# Designing an antibody Fv against an ArsR family regulator

The target is an ArsR family transcriptional regulator from Phascolarctobacterium.

Target sequence: MTHIHNHALPFPGKDDEKYIQPMADIFKVLSDPTRIRILSLLAHEEMCVTCIADSLGMTHSAISHQLRLLRATNLVKFTKDGKEVIYSLDDSHVLSLFDQALDHVKHKVLQC

Starting Fv, numbered sequentially along each chain: VH: EVQLQQSGPELVKPGASVKVSCKASGYTFTNSTPYWVKQNHGESLEWIAYIYRLASFSFYNQKFQGKATVTLDKSSSTAFMHLNSLTSEDSAVYYCARPRNGKQFWGQGTLVTVSA VL: QAVVTQESALTTSPGETVTLTCRSSTGAVDFFVYTNWVQEKPDHLFSGLIGVMTKRLPGVPARFSGSLTGDKAVLTITGAQTEDEAIYFCALRLIRQRVFGGGTKLTVL

Here is the predicted structure of the unmutated complex.
Amino acid sequence: MTHIHNHALPFPGKDDEKYIQPMADIFKVLSDPTRIRILSLLAHEEMCVTCIADSLGMTHSAISHQLRLLRATNLVKFTKDGKEVIYSLDDSHVLSLFDQALDHVKHKVLQC
Amino acid sequence: EVQLQQSGPELVKPGASVKVSCKASGYTFTNSTPYWVKQNHGESLEWIAYIYRLASFSFYNQKFQGKATVTLDKSSSTAFMHLNSLTSEDSAVYYCARPRNGKQFWGQGTLVTVSA
Amino acid sequence: QAVVTQESALTTSPGETVTLTCRSSTGAVDFFVYTNWVQEKPDHLFSGLIGVMTKRLPGVPARFSGSLTGDKAVLTITGAQTEDEAIYFCALRLIRQRVFGGGTKLTVL
């Protein structure tokens, strides 16, 4: 019986389901243009489903579906404010992830 | 329906501090505060700061770093902006404005006058 | 940092179409830099006109429209009315920053 650690592995190769798969799920959810547009709106202000739908020219049910996917991966959250259900980005890490992706794309497009 | 009511005018001496309040009526602040705007006597507008509390971050215009501090009291549904070390350049009308659901609601403005 | 430039003043007549422009010193107005148009009427009465995705805000008359053209944002008033005499501010909304233009004084004679 051995208690020896895997000395050569700085990345936890045995913890795929713990870290790598959730990370992959986040990027999979982010790979959709509609979900990117929803995140862009929420990066600027909190919004209800109806207002997101109106802003993007989509149906309430279509936006609700997208928000469920985003919420399932902890990219957005909601709270109740009186009669309204208001969505926002989940935390500052989500904003940072969006910012870095945008900055990278802008850099490549501008070809500075 | 929805209105932002700001505190009244302030007349203060250089070096003093002021605290401007912005209270919502018709709904409550939940996860974000209004942003704050300075209107100079030349009618130009400058953005100051806001708090996106649900994600626990605040943004300040670099010009107002160290000058302004914004906070929210959820229990009273009142946002505050504290301005310190006032000079005559801080004399202006200050507004709170709330972007929510694609709409913008503006307070009536608070005149701050810094005079020796 | 960014400077937003607007016409200082424009004059139009009732029924005419007028365009107001908003230009950034730091580059093109693009998809992820949202523009905002705000009207100031006498006694510091501020009203939003155009919001995210160049959408006209609820309750704003149909004669107001916003668009993005190249490196600028444009507010168009189709069939101006005397009540449209006001100061019009453009704001660029970045995620962490908002930048206002100097405002355009619109006179309707």

All structures and binding effects here are computed predictions, and none has been measured.

## CDR-H2 and the light-chain loops

How do heavy-chain Tyr27Phe/Leu54His and light-chain Asp30Arg/Lys55Leu rate as changes to the starting design?

Result: Harmful, the prediction says. Light-chain position 30 loses its salt bridge to target Lys106, and position 55 its hydrogen bond to the target's Asp54 backbone. Heavy-chain His54 only grazes target Lys77, where leucine packed. Any of these could contribute.

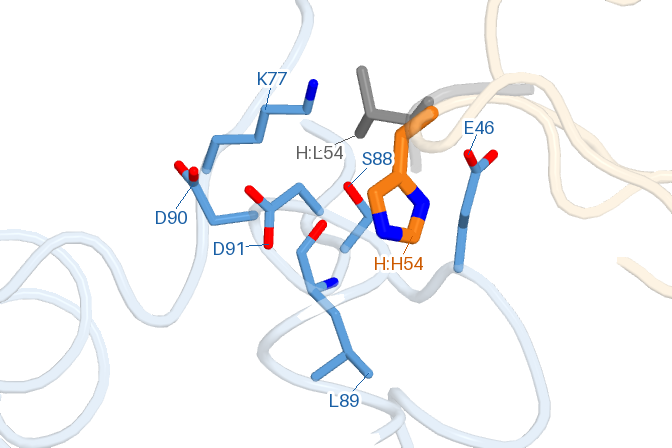
Heavy-chain Leu54His near target Lys77 and Asp90, with the old side chain gray, the new one orange and target residues blue. These views use one predicted model apiece and draw its polar contacts as dashes; some don't hold up in repeat predictions, and the text doesn't count them.

Does the mutant with heavy-chain Leu54Phe and light-chain Arg96Ala lose affinity?

Result: Yes, predicted affinity falls, so the starting design stays. Alanine cannot keep the arginine's salt bridge to target Asp99, and the bulkier phenylalanine makes little contact with target Lys77.

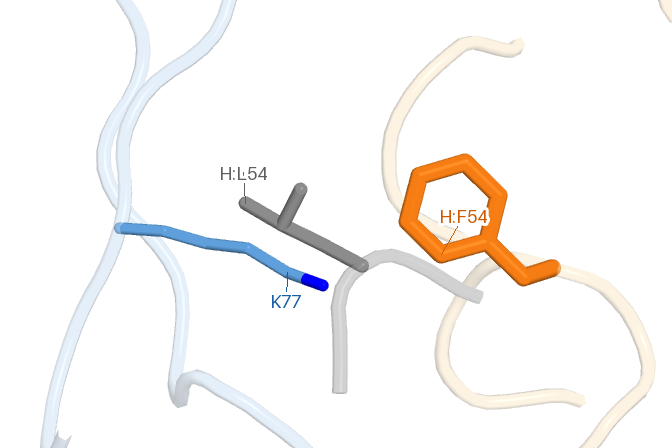
Heavy-chain Leu54Phe beside target Lys77, with the old binder laid onto the new pose.

Does the mutant with heavy-chain Thr33Asn and light-chain Tyr34Pro outperform the starting design?

Result: It does in the model, becoming the best design so far. Asn33 in CDR-H1 packs against target Glu46, whereas threonine had no steady contact. Pro34 in CDR-L1 keeps the tyrosine's packing on target His44 but gives up its hydrogen bond to Ser40. Heavy-chain Tyr50 and Tyr52 also settle against target Glu45, so closer packing may offset the polar contacts lost here and in CDR-H3.

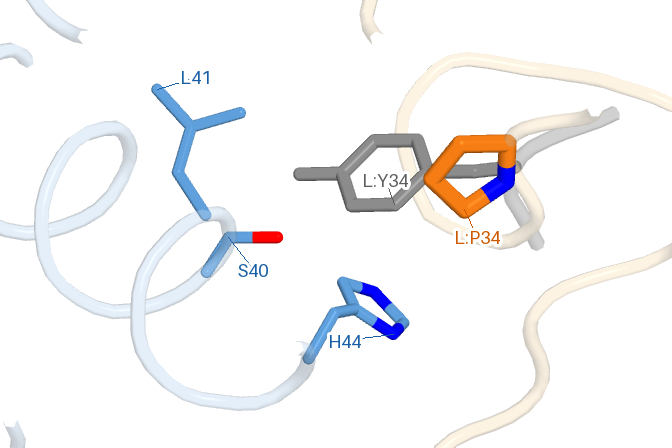
Light-chain Tyr34Pro beside target Ser40, Leu41 and His44.

What's the verdict on heavy-chain Leu54Phe/Phe57Arg with light-chain Phe32Tyr/Arg96Pro?

Result: Unfavorable, with much weaker predicted binding and a shifted pose. Heavy-chain Phe54 loses the backbone hydrogen bonds that leucine now makes to target Glu46 and Lys77. Heavy-chain Arg57 takes over the salt bridge to target Asp99 from light-chain position 96, but abandons packing on Leu95. Light-chain Tyr32 leaves target Phe98 and Leu102 for Arg37. The replacement bridge seems poor compensation for the lost hydrophobic contact.

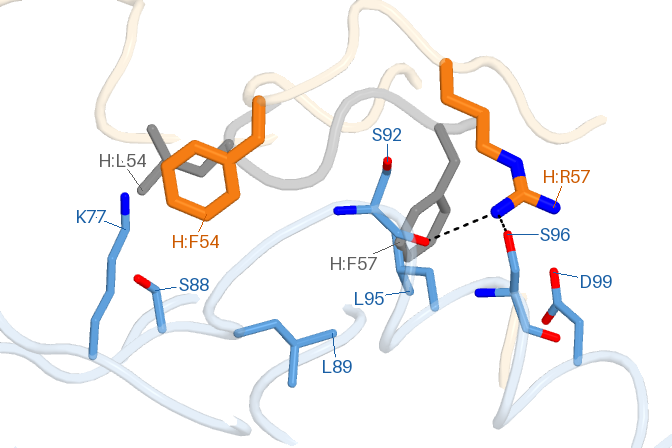
Heavy-chain Leu54Phe/Phe57Arg near target Lys77, Leu95 and Asp99, with the old binder laid onto the new pose.

How do heavy-chain Tyr52Leu and light-chain Arg93Glu affect the favorability of binding?

Result: It goes down in the prediction. Leucine has no hydroxyl to replace the tyrosine's hydrogen bonds to the target backbone at Leu42 and Leu89. In CDR-L3, Glu93 removes a salt bridge to target Glu45 and brings a like charge near it.

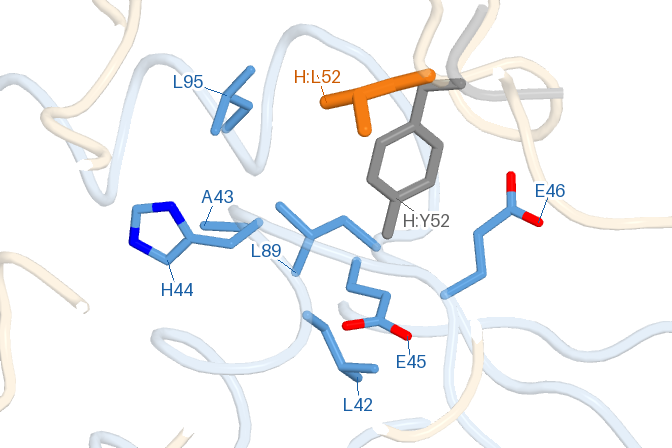
Heavy-chain Tyr52Leu among target Leu42, Glu45, Glu46 and Leu89.

How do heavy-chain Leu54Val and light-chain Phe31Leu rate?

Result: Most likely harmful, according to the model. The shorter Val54 trades target Glu46, Thr79 and Ser88 for Leu89, Asp90 and Asp91. Leu31 still touches target Arg37, Ser40 and Leu41 but no longer Leu56. Both positions may need more reach.

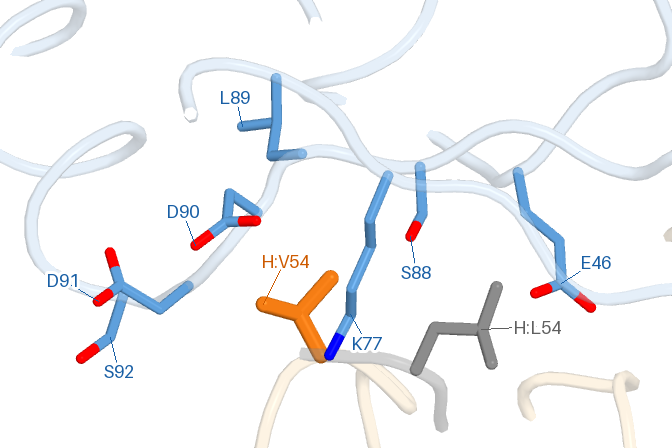
Heavy-chain Leu54Val near target Glu46, Ser88, Leu89 and Asp91.

## The target's strands and helical face

Does the mutant with heavy-chain Asn31Gln/Arg53Pro and light-chain Arg98Thr lose affinity?

Result: No, it gains predicted affinity, and all three changes carry forward. The longer Gln31 extends its packing from target Asp81 to Thr79 and Ile86, while its backbone hydrogen-bonds to Asp81. Pro53 exchanges a salt bridge to target Glu46 for packing, and Thr98 loses a hydrogen bond to the target's His44 backbone. Heavy-chain Asn33 gains a bond to the target's Glu46 backbone. A snugger fit may outweigh what the arginines supplied.

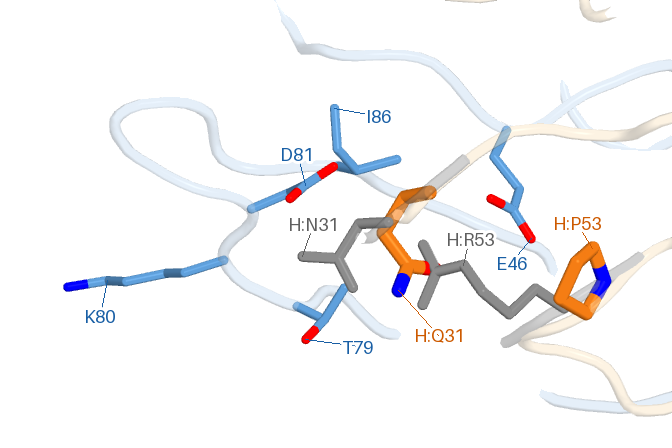
Heavy-chain Asn31Gln/Arg53Pro near target Glu46, Thr79, Asp81 and Ile86.

Does light-chain Arg93Tyr/Arg96Ser outperform the best design so far?

Result: No, it is predicted to bind far more weakly. Tyr93 still packs on target His44, but the salt bridges to target Glu45 and Asp99 disappear. Unlike the arginines just replaced, this CDR-L3 pair appears hard to spare.

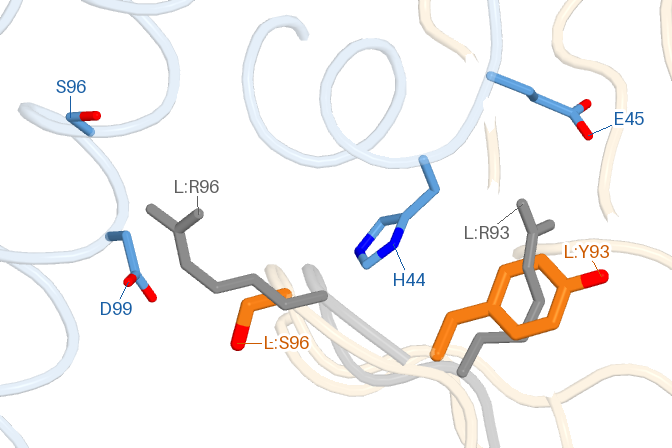
Light-chain Arg93Tyr/Arg96Ser near target His44, Glu45 and Asp99.

What's the verdict on light-chain Phe31Glu/Phe32Gly?

Result: Strongly unfavorable in the prediction, and the model cannot place the binder reliably. Phe31 had covered target Arg37, Ser40, Leu41 and Leu56, while Phe32 covered Ser40, Phe98 and Leu102. A charged side chain and a glycine presumably leave this largely hydrophobic surface unmatched.

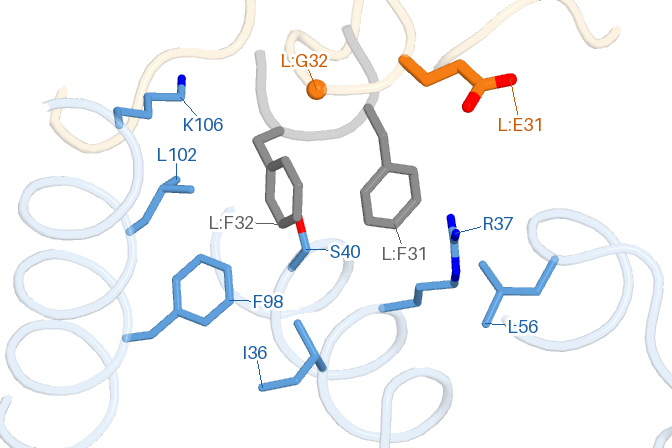
Light-chain Phe31Glu/Phe32Gly laid onto the earlier design's pose, near target Arg37, Leu56, Phe98 and Leu102.

How do heavy-chain Thr30Asn and light-chain Phe31Trp/Val52Tyr affect the favorability of binding?

Result: It drops sharply in the model. Of the phenylalanine's contacts, Trp31 keeps only target Arg37, suggesting that the larger ring fits poorly, although light-chain Tyr52 picks up Leu41. Asn30 still hydrogen-bonds to target Asp81, but no longer through its backbone. Heavy-chain Asn101 also loses target Cys48.

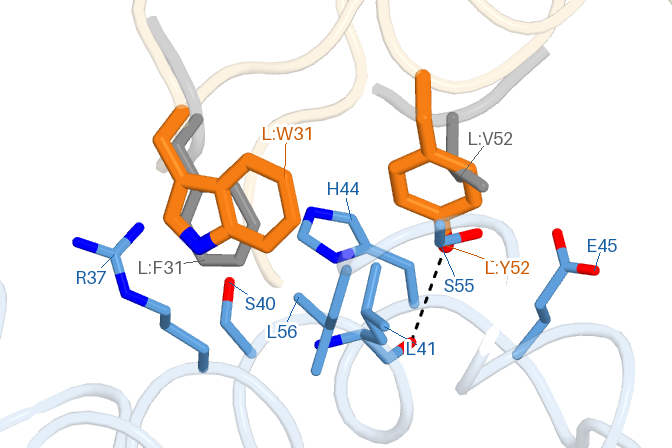
Light-chain Phe31Trp/Val52Tyr near target Arg37, Ser40, Leu41 and Leu56.

How does heavy-chain Gln31Thr/Leu54Met rate?

Result: Beneficial by prediction, making it the best design so far. Met54 retains leucine's backbone hydrogen bonds and extends its packing to target Lys77, Phe78 and Ile86. A flexible, unbranched chain may follow these strands better than the rings or valine did. Thr31 gives up glutamine's packing but adds a hydrogen bond to target Glu46, so it may share the credit.

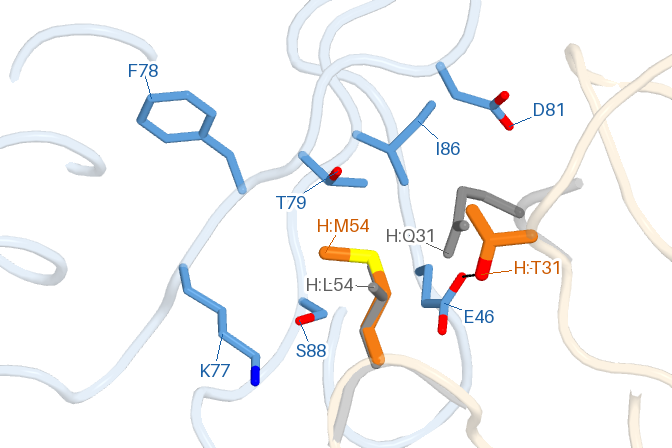
Heavy-chain Gln31Thr/Leu54Met near target Glu46, Phe78, Asp81 and Ile86.

## Around the target's His44 to Cys48 loop

Does the mutant with heavy-chain Thr28Asn/Pro99Arg and light-chain Lys55Ile/Leu94Tyr lose affinity?

Result: No, computed affinity rises, and these changes are kept. Arg99 in CDR-H3 forms a salt bridge with target Glu45, which proline only brushed. Ile55 packs on target Ser55 instead of hydrogen-bonding to the Asp54 backbone, while Asn28 and Tyr94 hardly reach the target. Heavy-chain Thr31 moves its hydrogen bond from target Glu46 to Asp81. The new bridge is a plausible, though unisolated, source of the gain.

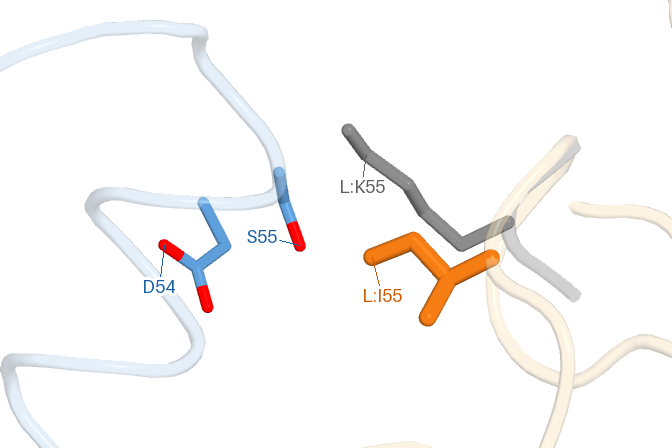
Light-chain Lys55Ile beside target Asp54 and Ser55.

Does the mutant with heavy-chain Asn33His/Tyr52Met and light-chain Ile55Tyr/Arg93Ile outperform the best design so far?

Result: No, it falls far behind in the prediction. Met52 cannot supply the tyrosine's hydrogen bonds, Ile93 forfeits the salt bridge to target Glu45, and Tyr55 loses target Ser55. His33 bonds to the side chain of target Glu46 instead of its backbone.

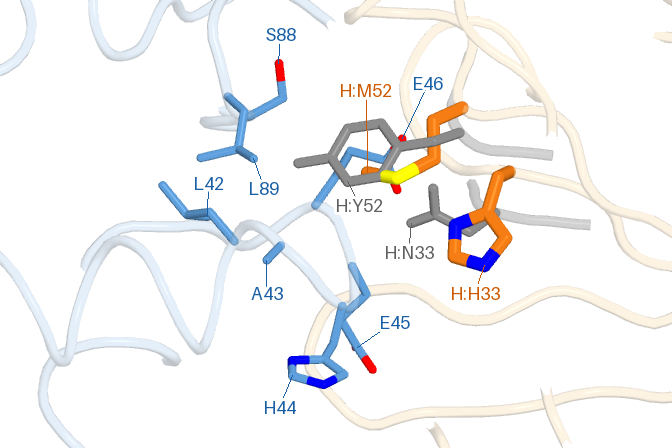
Heavy-chain Asn33His/Tyr52Met near target Leu42, Glu45, Glu46 and Leu89.

What's the verdict on heavy-chain Tyr52Phe/Arg99Pro?

Result: Unfavorable, with a large predicted loss. Phe52 keeps the ring but loses the hydrogen bonds to the target backbone at Leu42 and Leu89. Returning to Pro99 removes a salt bridge to target Glu45. Since earlier leading designs managed with that proline, the missing hydroxyl probably contributes.

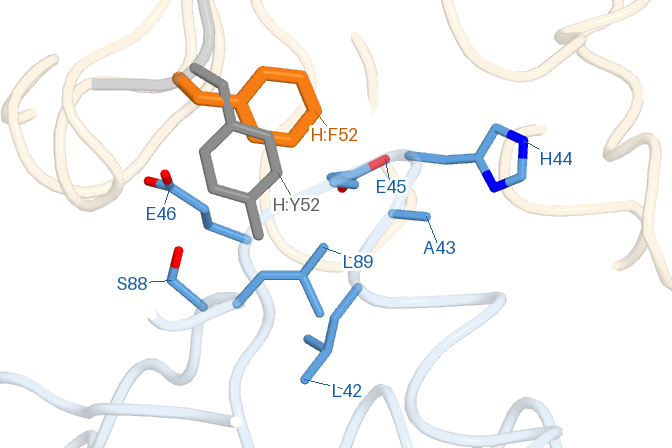
Heavy-chain Tyr52Phe among target Leu42, His44, Glu46 and Leu89.

How do heavy-chain Ala55Arg/Phe57Ser/Asn101Pro and light-chain Pro34Phe affect the favorability of binding?

Result: It falls steeply in the model. Pro101 cannot donate the asparagine's hydrogen bonds to target Glu84 and the Cys48 backbone, and Ser57 loses packing on target Ser92 and Leu95. Arg55 gains a bond to the target's Ala43 backbone and Phe34 reaches target Leu41, apparently without making up the difference.

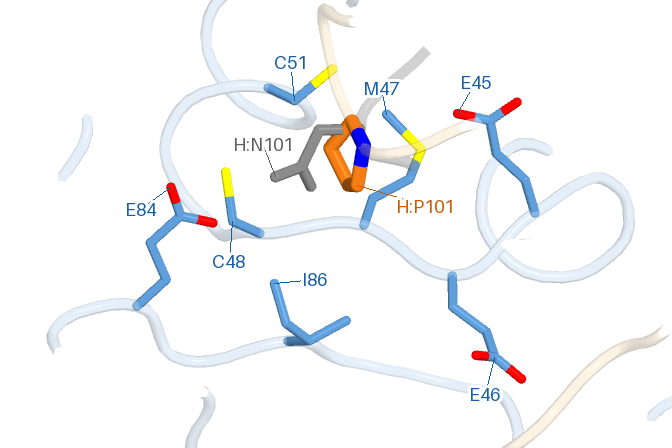
Heavy-chain Asn101Pro near target Met47, Cys48, Cys51 and Glu84.

## Near target Leu95 and Phe98

How do heavy-chain Ser32Asn/Tyr52Ile/Phe59Lys and light-chain Phe32Tyr rate?

Result: Most likely harmful, going by the prediction. Ile52 retains only packing on target Glu46, and Lys59 trades packing on target Leu95 for a salt bridge to Asp99. Light-chain Tyr32 again leaves target Phe98 and Leu102, perhaps because its hydroxyl suits that patch poorly. Heavy-chain Asn32 makes no lasting contact.

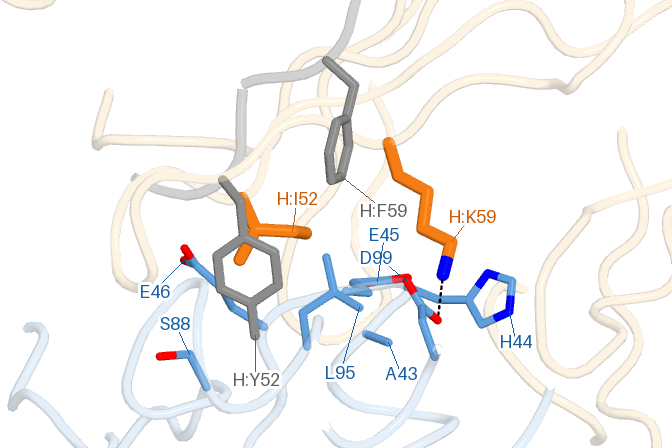
Heavy-chain Tyr52Ile/Phe59Lys near target Glu46, Leu95 and Asp99.

Does the mutant with heavy-chain Pro53Tyr and light-chain Phe32Trp lose affinity?

Result: Yes, predicted affinity drops. Trp32 touches the same target residues as phenylalanine, and Tyr53, like proline, only skims target Glu46. Heavy-chain Thr31 replaces Met54 against target Ile86, but the contacts do not clearly explain the loss.

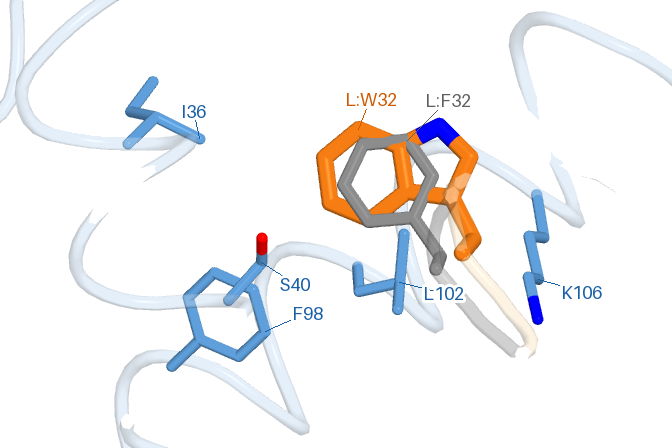
Light-chain Phe32Trp near target Ser40, Phe98 and Leu102.

## What this target wants

The best design overall carries heavy-chain Thr28Asn/Asn31Thr/Thr33Asn/Arg53Pro/Leu54Met/Pro99Arg and light-chain Tyr34Pro/Lys55Ile/Leu94Tyr/Arg98Thr. It is predicted to bind far better than the start, with a confidently modelled interface.

Final sequence: VH: EVQLQQSGPELVKPGASVKVSCKASGYNFTTSNPYWVKQNHGESLEWIAYIYPMASFSFYNQKFQGKATVTLDKSSSTAFMHLNSLTSEDSAVYYCARRRNGKQFWGQGTLVTVSA VL: QAVVTQESALTTSPGETVTLTCRSSTGAVDFFVPTNWVQEKPDHLFSGLIGVMTIRLPGVPARFSGSLTGDKAVLTITGAQTEDEAIYFCALRYIRQTVFGGGTKLTVL

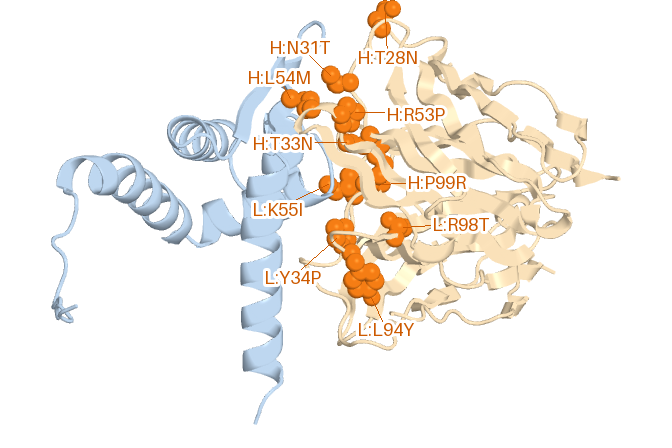
The final complex, with the target pale blue, the binder pale orange and side chains that differ from the start as orange spheres.

Every mutant combines changes, so preferences at single positions are inferences. On the target's helices, the predictions favor phenylalanine at light-chain 31 and 32, covering target Leu41, Leu56, Phe98 and Leu102, and at heavy-chain 57 and 59, against target Leu95. Along the strands they favor a flexible methionine at heavy-chain 54, with heavy-chain Thr30 and Thr31 hydrogen-bonding to target Asp81.

For the target's acidic residues, the predictions favor arginines: light-chain 93 and heavy-chain 99 for Glu45, light-chain 96 for Asp99, and heavy-chain 100, never varied, for Asp81 and Glu84. For its exposed backbone, they favor the hydrogen-bond donors heavy-chain Asn33, Tyr52 and Asn101.

The predictions argue against replacing heavy-chain Tyr52, removing light-chain Arg93 or Arg96, putting a ring or valine at heavy-chain 54, resizing the CDR-L1 phenylalanines, or trading hydrophobic packing for another salt bridge to target Asp99.